Engineer: The target is an isochorismatase-like domain-containing protein from Alphaproteobacteria.

Target sequence: MATNRTNMTQDVALLLLDLQNEMVDPTGKIGKGGLAPIVAERKVLQNARRALDAARARSNPVIHVRLGFRADYADAVSVAPRISRLKEHNAAILGTWGTEFPEILAPAENELIFTKQCVNPFFNTGLLNWLLQRGVKHVVLGGVVTNLVVEATARAADDAGLAVTVLEDVCAAPSAEWHAFSIEKMLPLFATISTSPQFAA

Starting binder: SDIELTEEQERKVDRFVAAVKAGDPISDDLTPEEREAIDGFYLFVAYYGPGLSASELREKAVEAIKEYLRERQ

Predicted starting complex, target first:
């Protein structure tokens, strides 16, 4: 029997990955160091909004994924050098502006936020179980950075039996070369490569 | 962009990038504005881009400083 939930198309979900103030805002601790200019040049936030608007219009589930830690980082288990530097700058602490989202991508009430402490958004978040239990069969990805969280998500989703589409104009990497390698050489092994205009069409 | 770095600022960026690549101490002859941009650059490189080449690092450091300055015009 139908429920009182909307007649949303549950088999396609939009996942926006780490598009949070710390990473993408020109005053964010990582964004100010180089990522925000790349995001701006590629119009990643505007392209993400186009995809977001389309998913909302179709009632596709929308998932906002963020990197976030306790203020004491007791929940950080990785010992990789990148995590040590992050702790030294007090970056990505939950309850701070850095783990919130840009206004243009602000989550709506019916959209979920999953917080992760590692690269893989499915690890210890419940996200994969949520997707499978809801009958999602196809994830559409965008986020920063292309060669890290986007690749990790695509590989994990493919391993879980989900169809994957990557909106390449909703992604950015530390360099154009790194982005191109992921989009042209790696991600096509796991995913269909598309764009936000094609998704919104 | 409508902001260009001075030759002095560009030389400071070159020394900074060289120090980052070499693992050397960071020069403390930077202005407060330059220091703030460079702190973020350290985090950006360590978290996302330790494999960037020296020329890529320079390009991104220059753009980060320009963007920081542009927002304070």
């Amino acid at each position: 029997m139908a429920t009182n939930r909307t007649n949303m198309t549950q088999d396609v979900a939009l996942l926006l990955l780490d598009l949070q103030n710390e990473m993408v805002d020109p005053t964010g601790k990582i964004g100010k160091g180089g990522l925000a200019p790349i995001v701006a040049e590629r119009k990643v936030l505007q392209n993400a909004r186009r995809a977001l608007d389309a998913a909302r219009a179709r009632s596709n589930p929308v998932i906002h994924v963020r990197l976030g830690f306790r203020a004491d980082y007791a929940d950080a288990v990785s010992v990789a050098p990148r995590i040590s530097r992050l702790k030294e700058h007090n970056a990505a602490i939950l309850g701070t502006w850095g783990t919130e989202f840009p206004e243009i991508l602000a989550p709506a009430e019916n959209e979920l936020i999953f917080t992760k402490q590692c690269v893989n958004p499915f690890f210890n978040t419940g996200l994969l179980n949520w997707l499978l239990q809801r009958g999602v069969k196809h994830v559409v990805l965008g986020g920063v950075v292309t060669n890290l969280v986007v690749e990790a998500t695509a590989r994990a989703a493919d391993d879980a039996g989900l169809a994957v589409t990557v909106l390449e104009d909703v992604c950015a990497a530390p360099s154009a070369e790194w982005h191109a390698f992921s989009i042209e050489k790696m991600l096509p092994l796991f995913a269909t490569i598309s764009t936000s205009p094609q998704f919104a069409a | 962009s409508d902001i260009e770095l001075t030759e002095e600022q560009e030389r400071k960026v070159d020394r900074f990038v060289a120090a980052v690549k070499a693992g050397d101490p960071i020069s403390d002859d930077l202005t407060p504005e330059e220091r703030e941009a460079i702190d973020g650059f350290y985090l950006f490189v360590a978290y996302y881009g330790p494999g960037l080449s020296a020329s890529e690092l320079r390009e991104k450091a220059v753009e980060a400083i320009k963007e920081y300055l542009r927002e304070r015009q």

Analyst: None of these binders has been made or tested, so every structure and outcome is a prediction.

Engineer: What's the likely effect of swapping binder leucine 43 to histidine and phenylalanine 44 to threonine?

Analyst: A large predicted loss in binding, so the starting design remains the reference, the design each variant builds on. In the binder's second helix, Leu43 rests against target Lys29, Ile30, Arg85 and His89, while Phe44 covers target Ile30, Gly33, Gly34, Leu35 and Pro174. The variant has no reliable placement, probably because both replacements are more polar.

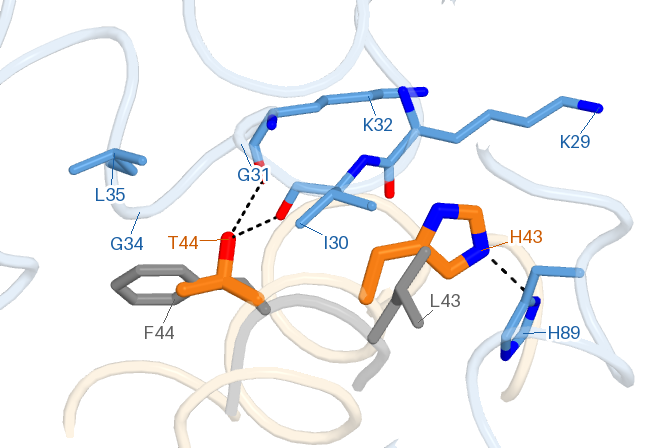
Leucine 43 to histidine and phenylalanine 44 to threonine near target Ile30, Leu35 and His89, with old side chains gray, new ones orange and target residues blue. Here and below, any dashes link polar atoms that lie close in one sampled model; only those that persist from model to model count as bonds in the text.

Engineer: How would leucine 43 to arginine, with glutamate 67 to isoleucine, change the interaction?

Analyst: It would weaken it sharply, by prediction, leaving the binding arrangement uncertain. Binder Glu67 only grazes target Pro37, so I suspect the arginine, which brings positive charge near target Lys29 and Arg85.

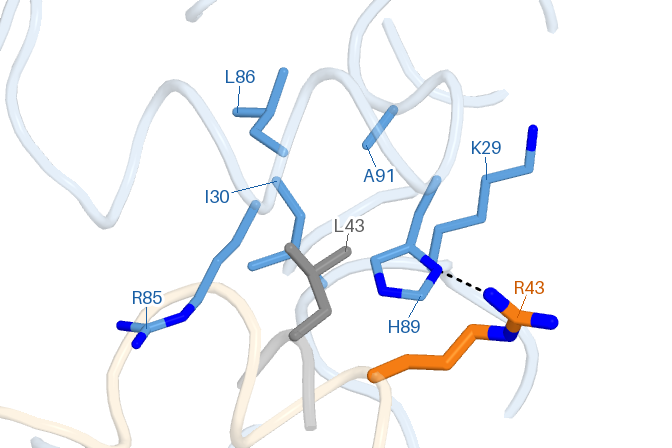
Leucine 43 to arginine, near target Lys29, Ile30 and Arg85.

Engineer: Does valine 20 to glycine, with lysine 60 to histidine, reduce the binder's hold?

Analyst: No, the predicted hold becomes firmer, and this is the new reference. In the binder's third helix, His60 keeps lysine's hydrogen bond to the target Pro174 backbone and adds contact with target Gly34 and Ile38. Binder Glu56 also gains a hydrogen bond to target Ser175. Position 20 has no lasting target contact either way, so the ring's packing is the likelier cause, though it isn't isolated.

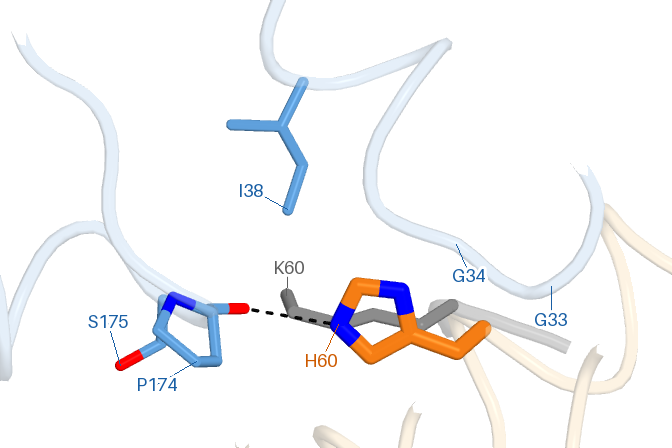
Lysine 60 to histidine, near target Gly34, Ile38 and Pro174.

Engineer: Does glutamate 63 to lysine improve complementarity?

Analyst: No, predicted binding is essentially unchanged, and the reference stays. Glu63, in the binder's third helix, touches target Pro37, while lysine finds no steady partner. That contact seems to matter little.

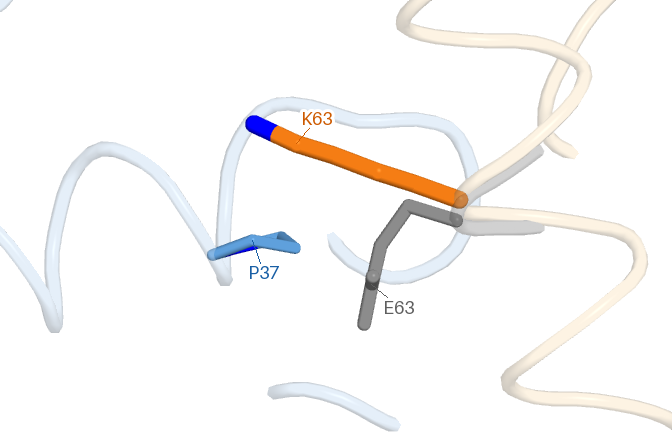
Glutamate 63 to lysine, near target Pro37.

Engineer: Is the variant with aspartate 39 to glutamine and tyrosine 48 to histidine stronger or weaker than the reference?

Analyst: Much weaker, as modelled, with no dependable bound position. Binder Asp39 bonds to target His89 through its backbone, which glutamine could also do. Binder Tyr48 sits among target Met23, Ile30, Leu35, Val145 and Leu148, a hydrophobic pocket that probably suits the smaller, polar histidine poorly.

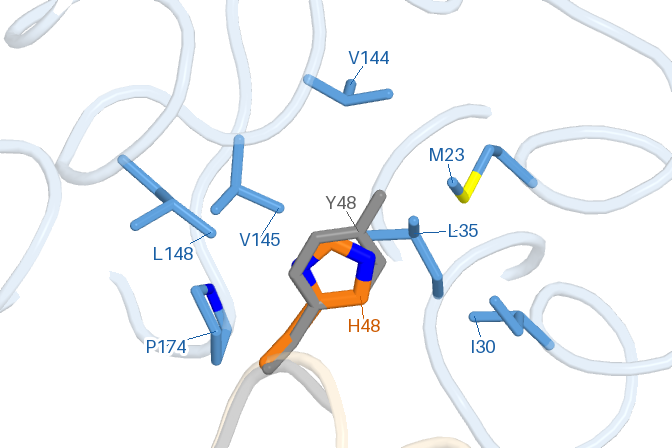
Tyrosine 48 to histidine, near target Met23, Leu35 and Val145.

Engineer: What's the likely effect of aspartate 24 to tyrosine?

Analyst: Likely no real change in predicted binding, so it isn't kept. Asp24, in a binder loop, only brushes target Arg85, and the ring finds nothing to settle against.

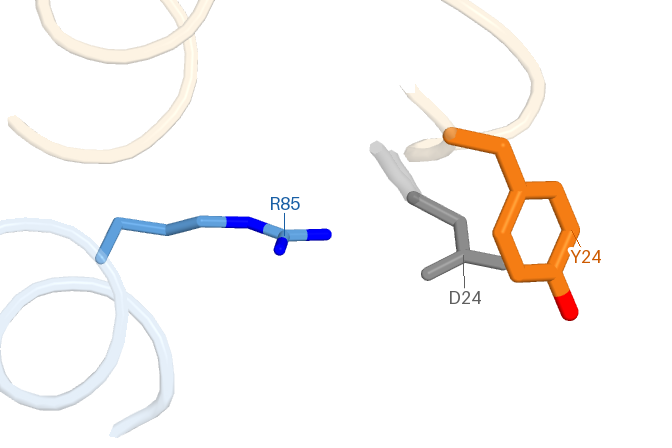
Aspartate 24 to tyrosine, near target Arg85.

Engineer: How would leucine 43 to asparagine and glutamate 56 to serine change the interaction?

Analyst: They are predicted to weaken it greatly, and no clear complex emerges. Serine removes a negative charge near target Glu177 but gives up glutamate's bond to target Ser175. Asparagine is another polar replacement for binder Leu43 in a failing pair, which suggests that position needs hydrophobic bulk.

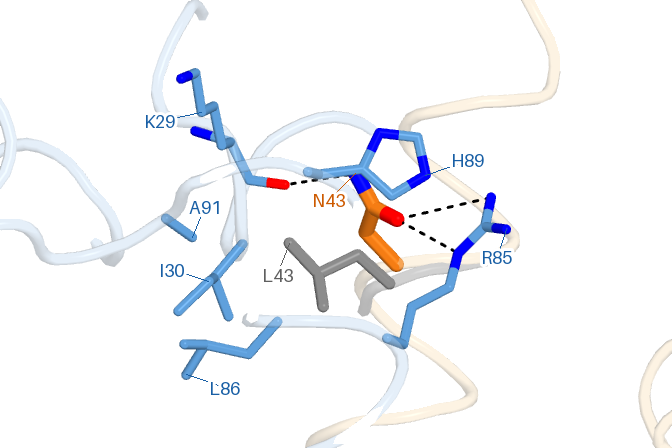
Leucine 43 to asparagine, near target Ile30, Leu86 and His89.

Engineer: Does glutamate 63 to lysine, now with alanine 64 to isoleucine, loosen the hold?

Analyst: No, the computed hold tightens, and both swaps enter the reference. Binder Ile64 reaches target Gly33, where alanine had no steady contact. Binder Lys63 trades glutamate's contact with target Pro37 for a salt bridge to target Glu41. Binder Glu36 also pairs with target Lys32, though binder Gly23 loses its backbone bond to target Arg85. Since lysine alone is neutral, isoleucine appears to make the difference, directly or by helping lysine reach its partner.

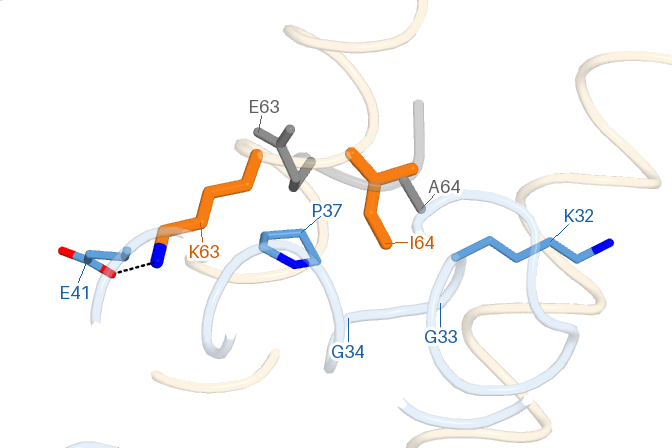
Glutamate 63 to lysine and alanine 64 to isoleucine, near target Gly33, Pro37 and Glu41.

Engineer: Do glutamate 36 to aspartate and phenylalanine 44 to histidine improve the fit?

Analyst: No, predicted binding worsens severely, and the binder can't be placed with confidence. The shorter aspartate may not reach target Lys32, and histidine is probably too polar for the patch around target Ile30 and Leu35. Either could be responsible.

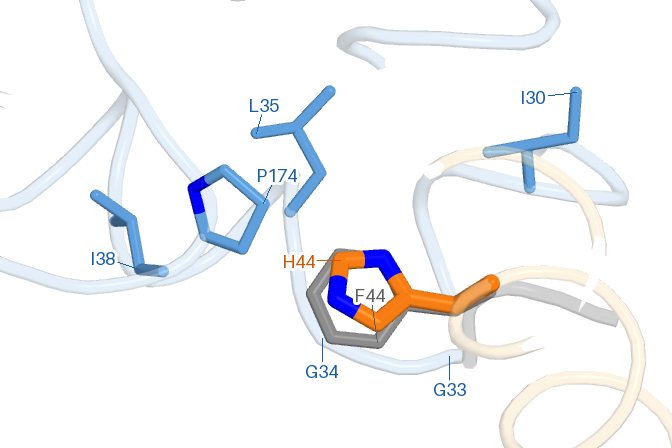
Phenylalanine 44 to histidine, near target Ile30, Leu35 and Pro174.

Engineer: Is the variant with tyrosine 47 to glutamate and glutamate 56 to lysine stronger or weaker?

Analyst: Weaker, by prediction, despite better matched charges. Binder Glu47 forms a salt bridge with target Arg82 and still touches target Leu86, but loses tyrosine's contact with target Ile30. Binder Lys56 removes the repulsion with target Glu177 but lacks the hydrogen bond to target Ser175. Those losses apparently outweigh the gains.

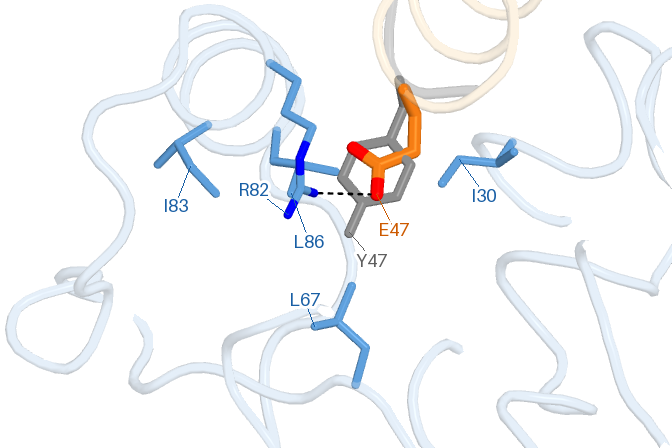
Tyrosine 47 to glutamate, near target Ile30, Arg82 and Leu86.

Engineer: What's the likely effect of tyrosine 48 to isoleucine and isoleucine 64 to tryptophan?

Analyst: A large loss in binding is expected. Binder Ile48 keeps target Leu35 and Val145 and adds Pro174, but no longer reaches Met23, Ile30 or Leu148. Binder Trp64 stays on target Gly33 and bonds to the target Lys32 backbone, while binder Phe44 slips off target Ile30. An underfilled pocket is plausible, though tryptophan's bulk may contribute.

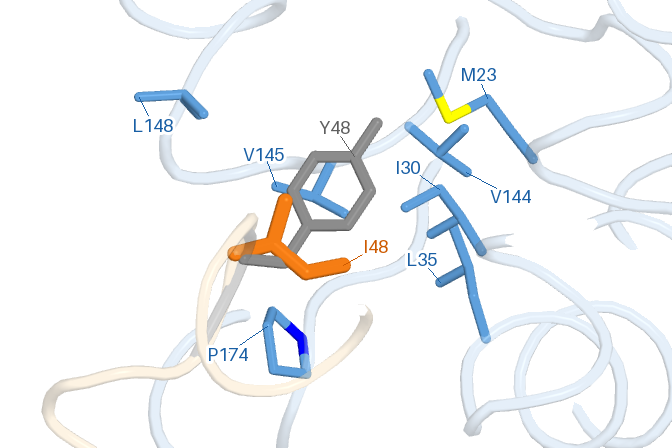
Tyrosine 48 to isoleucine, near target Met23, Val145 and Leu148.

Engineer: How would phenylalanine 16 to isoleucine change the interaction?

Analyst: It likely wouldn't change it, as modelled, so the reference stands. Neither side chain engages the target steadily from the binder's first helix.

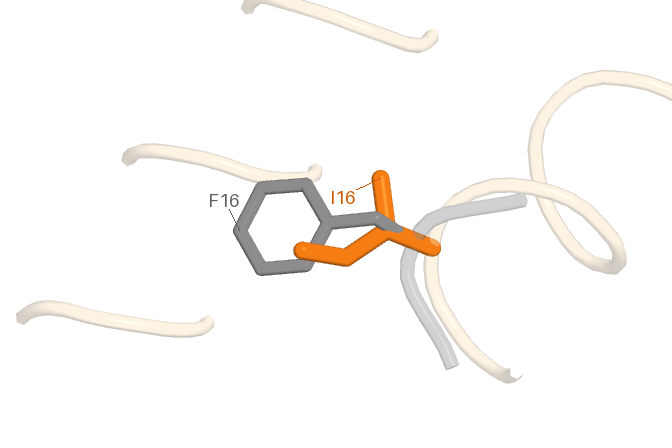
Phenylalanine 16 to isoleucine, with no target residue close enough to draw.

Engineer: Do tyrosine 47 to leucine and isoleucine 64 to asparagine reduce the hold?

Analyst: Yes, the predicted hold is reduced. Local contacts don't explain it: leucine keeps tyrosine's partners, and asparagine adds a hydrogen bond to the target Gly33 backbone. The cost may lie elsewhere. Although binder Tyr48 gains contacts, binder Glu36, Asp39 and Phe44 lose their respective links to target Lys32, His89 and Ile30.

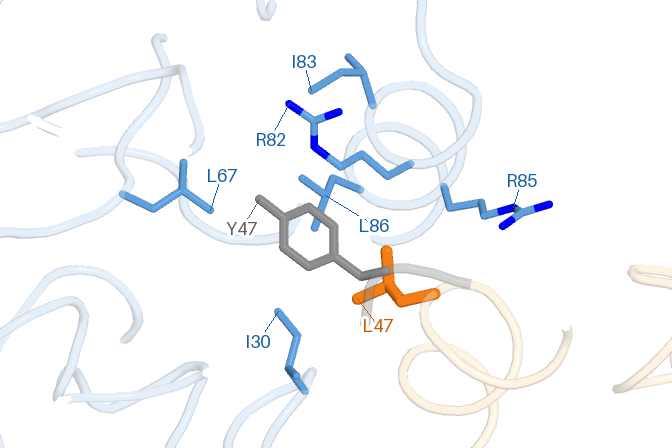
Tyrosine 47 to leucine, near target Ile30, Arg82 and Leu86.

Engineer: Do phenylalanine 44 to leucine and alanine 46 to arginine improve complementarity?

Analyst: No, computed binding is far worse, with no trustworthy arrangement to inspect. Leucine lacks the flat ring that lies over target Gly33 and Gly34. Binder Ala46 touches target Arg85, so arginine there may bring crowding and repulsion.

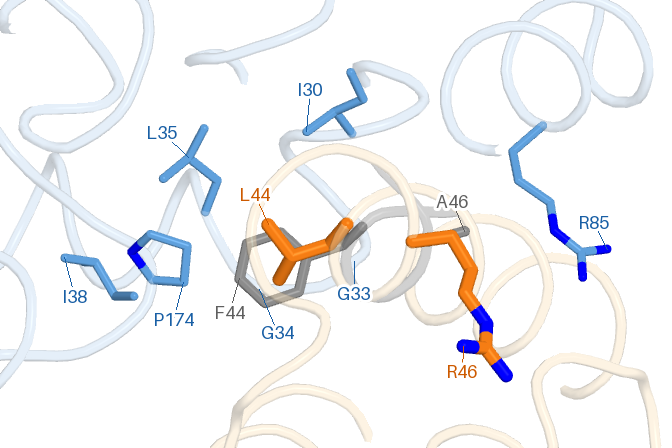
Phenylalanine 44 to leucine and alanine 46 to arginine, near target Gly33, Gly34 and Arg85.

Engineer: Is the lysine 63 to glutamine variant stronger or weaker than the reference?

Analyst: Neither, it is predicted to be about on par, and lysine stays. Glutamine touches target Pro37 instead of pairing with target Glu41, which suggests that salt bridge is dispensable.

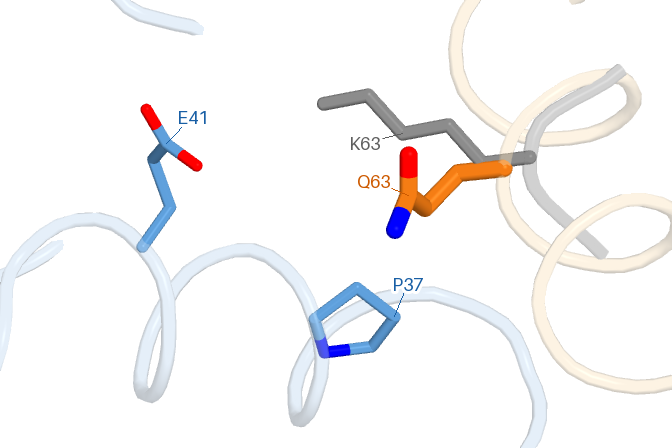
Lysine 63 to glutamine, near target Pro37 and Glu41.

Engineer: What's the likely effect of leucine 43 to phenylalanine?

Analyst: No real change in binding is expected, so leucine stays. The ring keeps leucine's partners and adds target Leu86 and Ala91, while binder Asp39 loses its backbone bond to target His89. The position seems to accept a larger hydrophobic residue without benefiting.

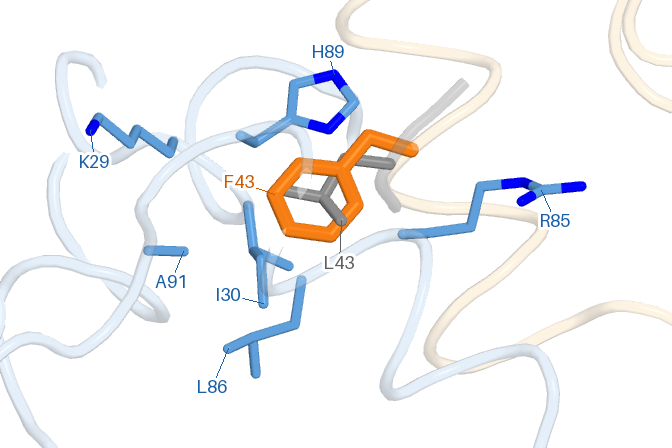
Leucine 43 to phenylalanine, near target Leu86, His89 and Ala91.

Engineer: How would aspartate 39 to isoleucine and phenylalanine 44 to leucine change the interaction?

Analyst: They would weaken it greatly, by prediction. Binder Ile39 touches target His89 without the backbone bond, binder Leu44 misses target Gly33 and Pro174, and binder Tyr47 shifts from target Ile30 to Leu67. Both Leu44 variants fare badly, hinting that hydrophobicity alone is insufficient, though each carries another swap.

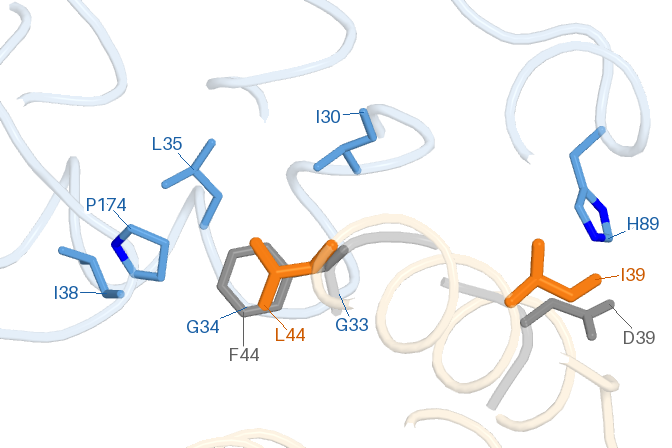
Aspartate 39 to isoleucine and phenylalanine 44 to leucine, near target Gly33, His89 and Pro174.

Engineer: Does tyrosine 42 to isoleucine reduce the hold?

Analyst: No, the modelled hold becomes firmer, making this the reference. In the binder's second helix, Ile42 still lies against target Arg85 but gives up tyrosine's hydrogen bond to it. Binder Gly23 regains its backbone bond to that arginine, perhaps because the smaller side chain lets the loop approach.

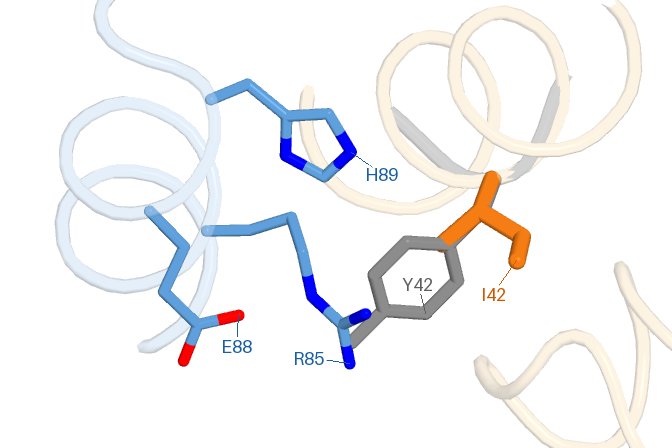
Tyrosine 42 to isoleucine, near target Arg85, Glu88 and His89.

Engineer: Which design comes out best overall?

Analyst: That one, which is predicted to bind far better than the start. It carries valine 20 to glycine, tyrosine 42 to isoleucine, lysine 60 to histidine, glutamate 63 to lysine and alanine 64 to isoleucine.

Final binder: SDIELTEEQERKVDRFVAAGKAGDPISDDLTPEEREAIDGFILFVAYYGPGLSASELREHAVKIIKEYLRERQ

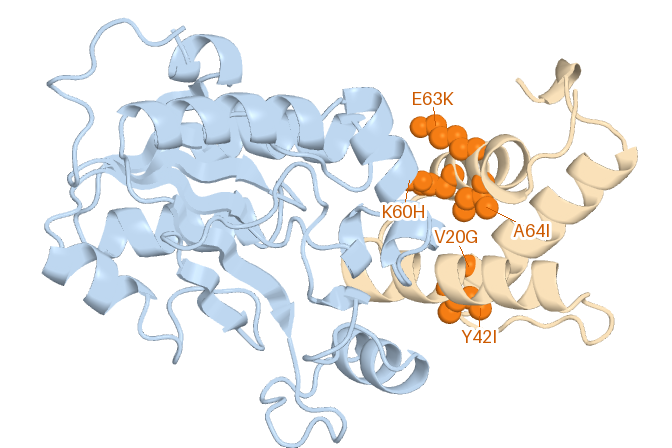
The final complex, with the target pale blue, the binder pale orange and the changed side chains as orange spheres.

Engineer: What does this target want from a binder?

Analyst: The predictions favor a hydrophobic face on the binder's second helix: leucine or phenylalanine at 43, phenylalanine at 44 over target Gly33 and Gly34, tyrosine at 47 against target Ile30, Arg82 and Leu86, and tyrosine at 48 in the pocket by target Val145 and Leu148.

Around that core, they favor isoleucine at 42 beside target Arg85, histidine at 60 by target Ile38 and Pro174, and isoleucine at 64 on target Gly33, with the polar links from binder Gly23, Glu36, Asp39 and Glu56 intact. Binder positions 16, 24 and 63 tolerate the swaps tried.

They disfavor polar residues at binder positions 43 and 44, smaller side chains at 44, 47 and 48, and trading core packing for charge pairing. Those warnings come from paired swaps, so each residue's share remains an inference.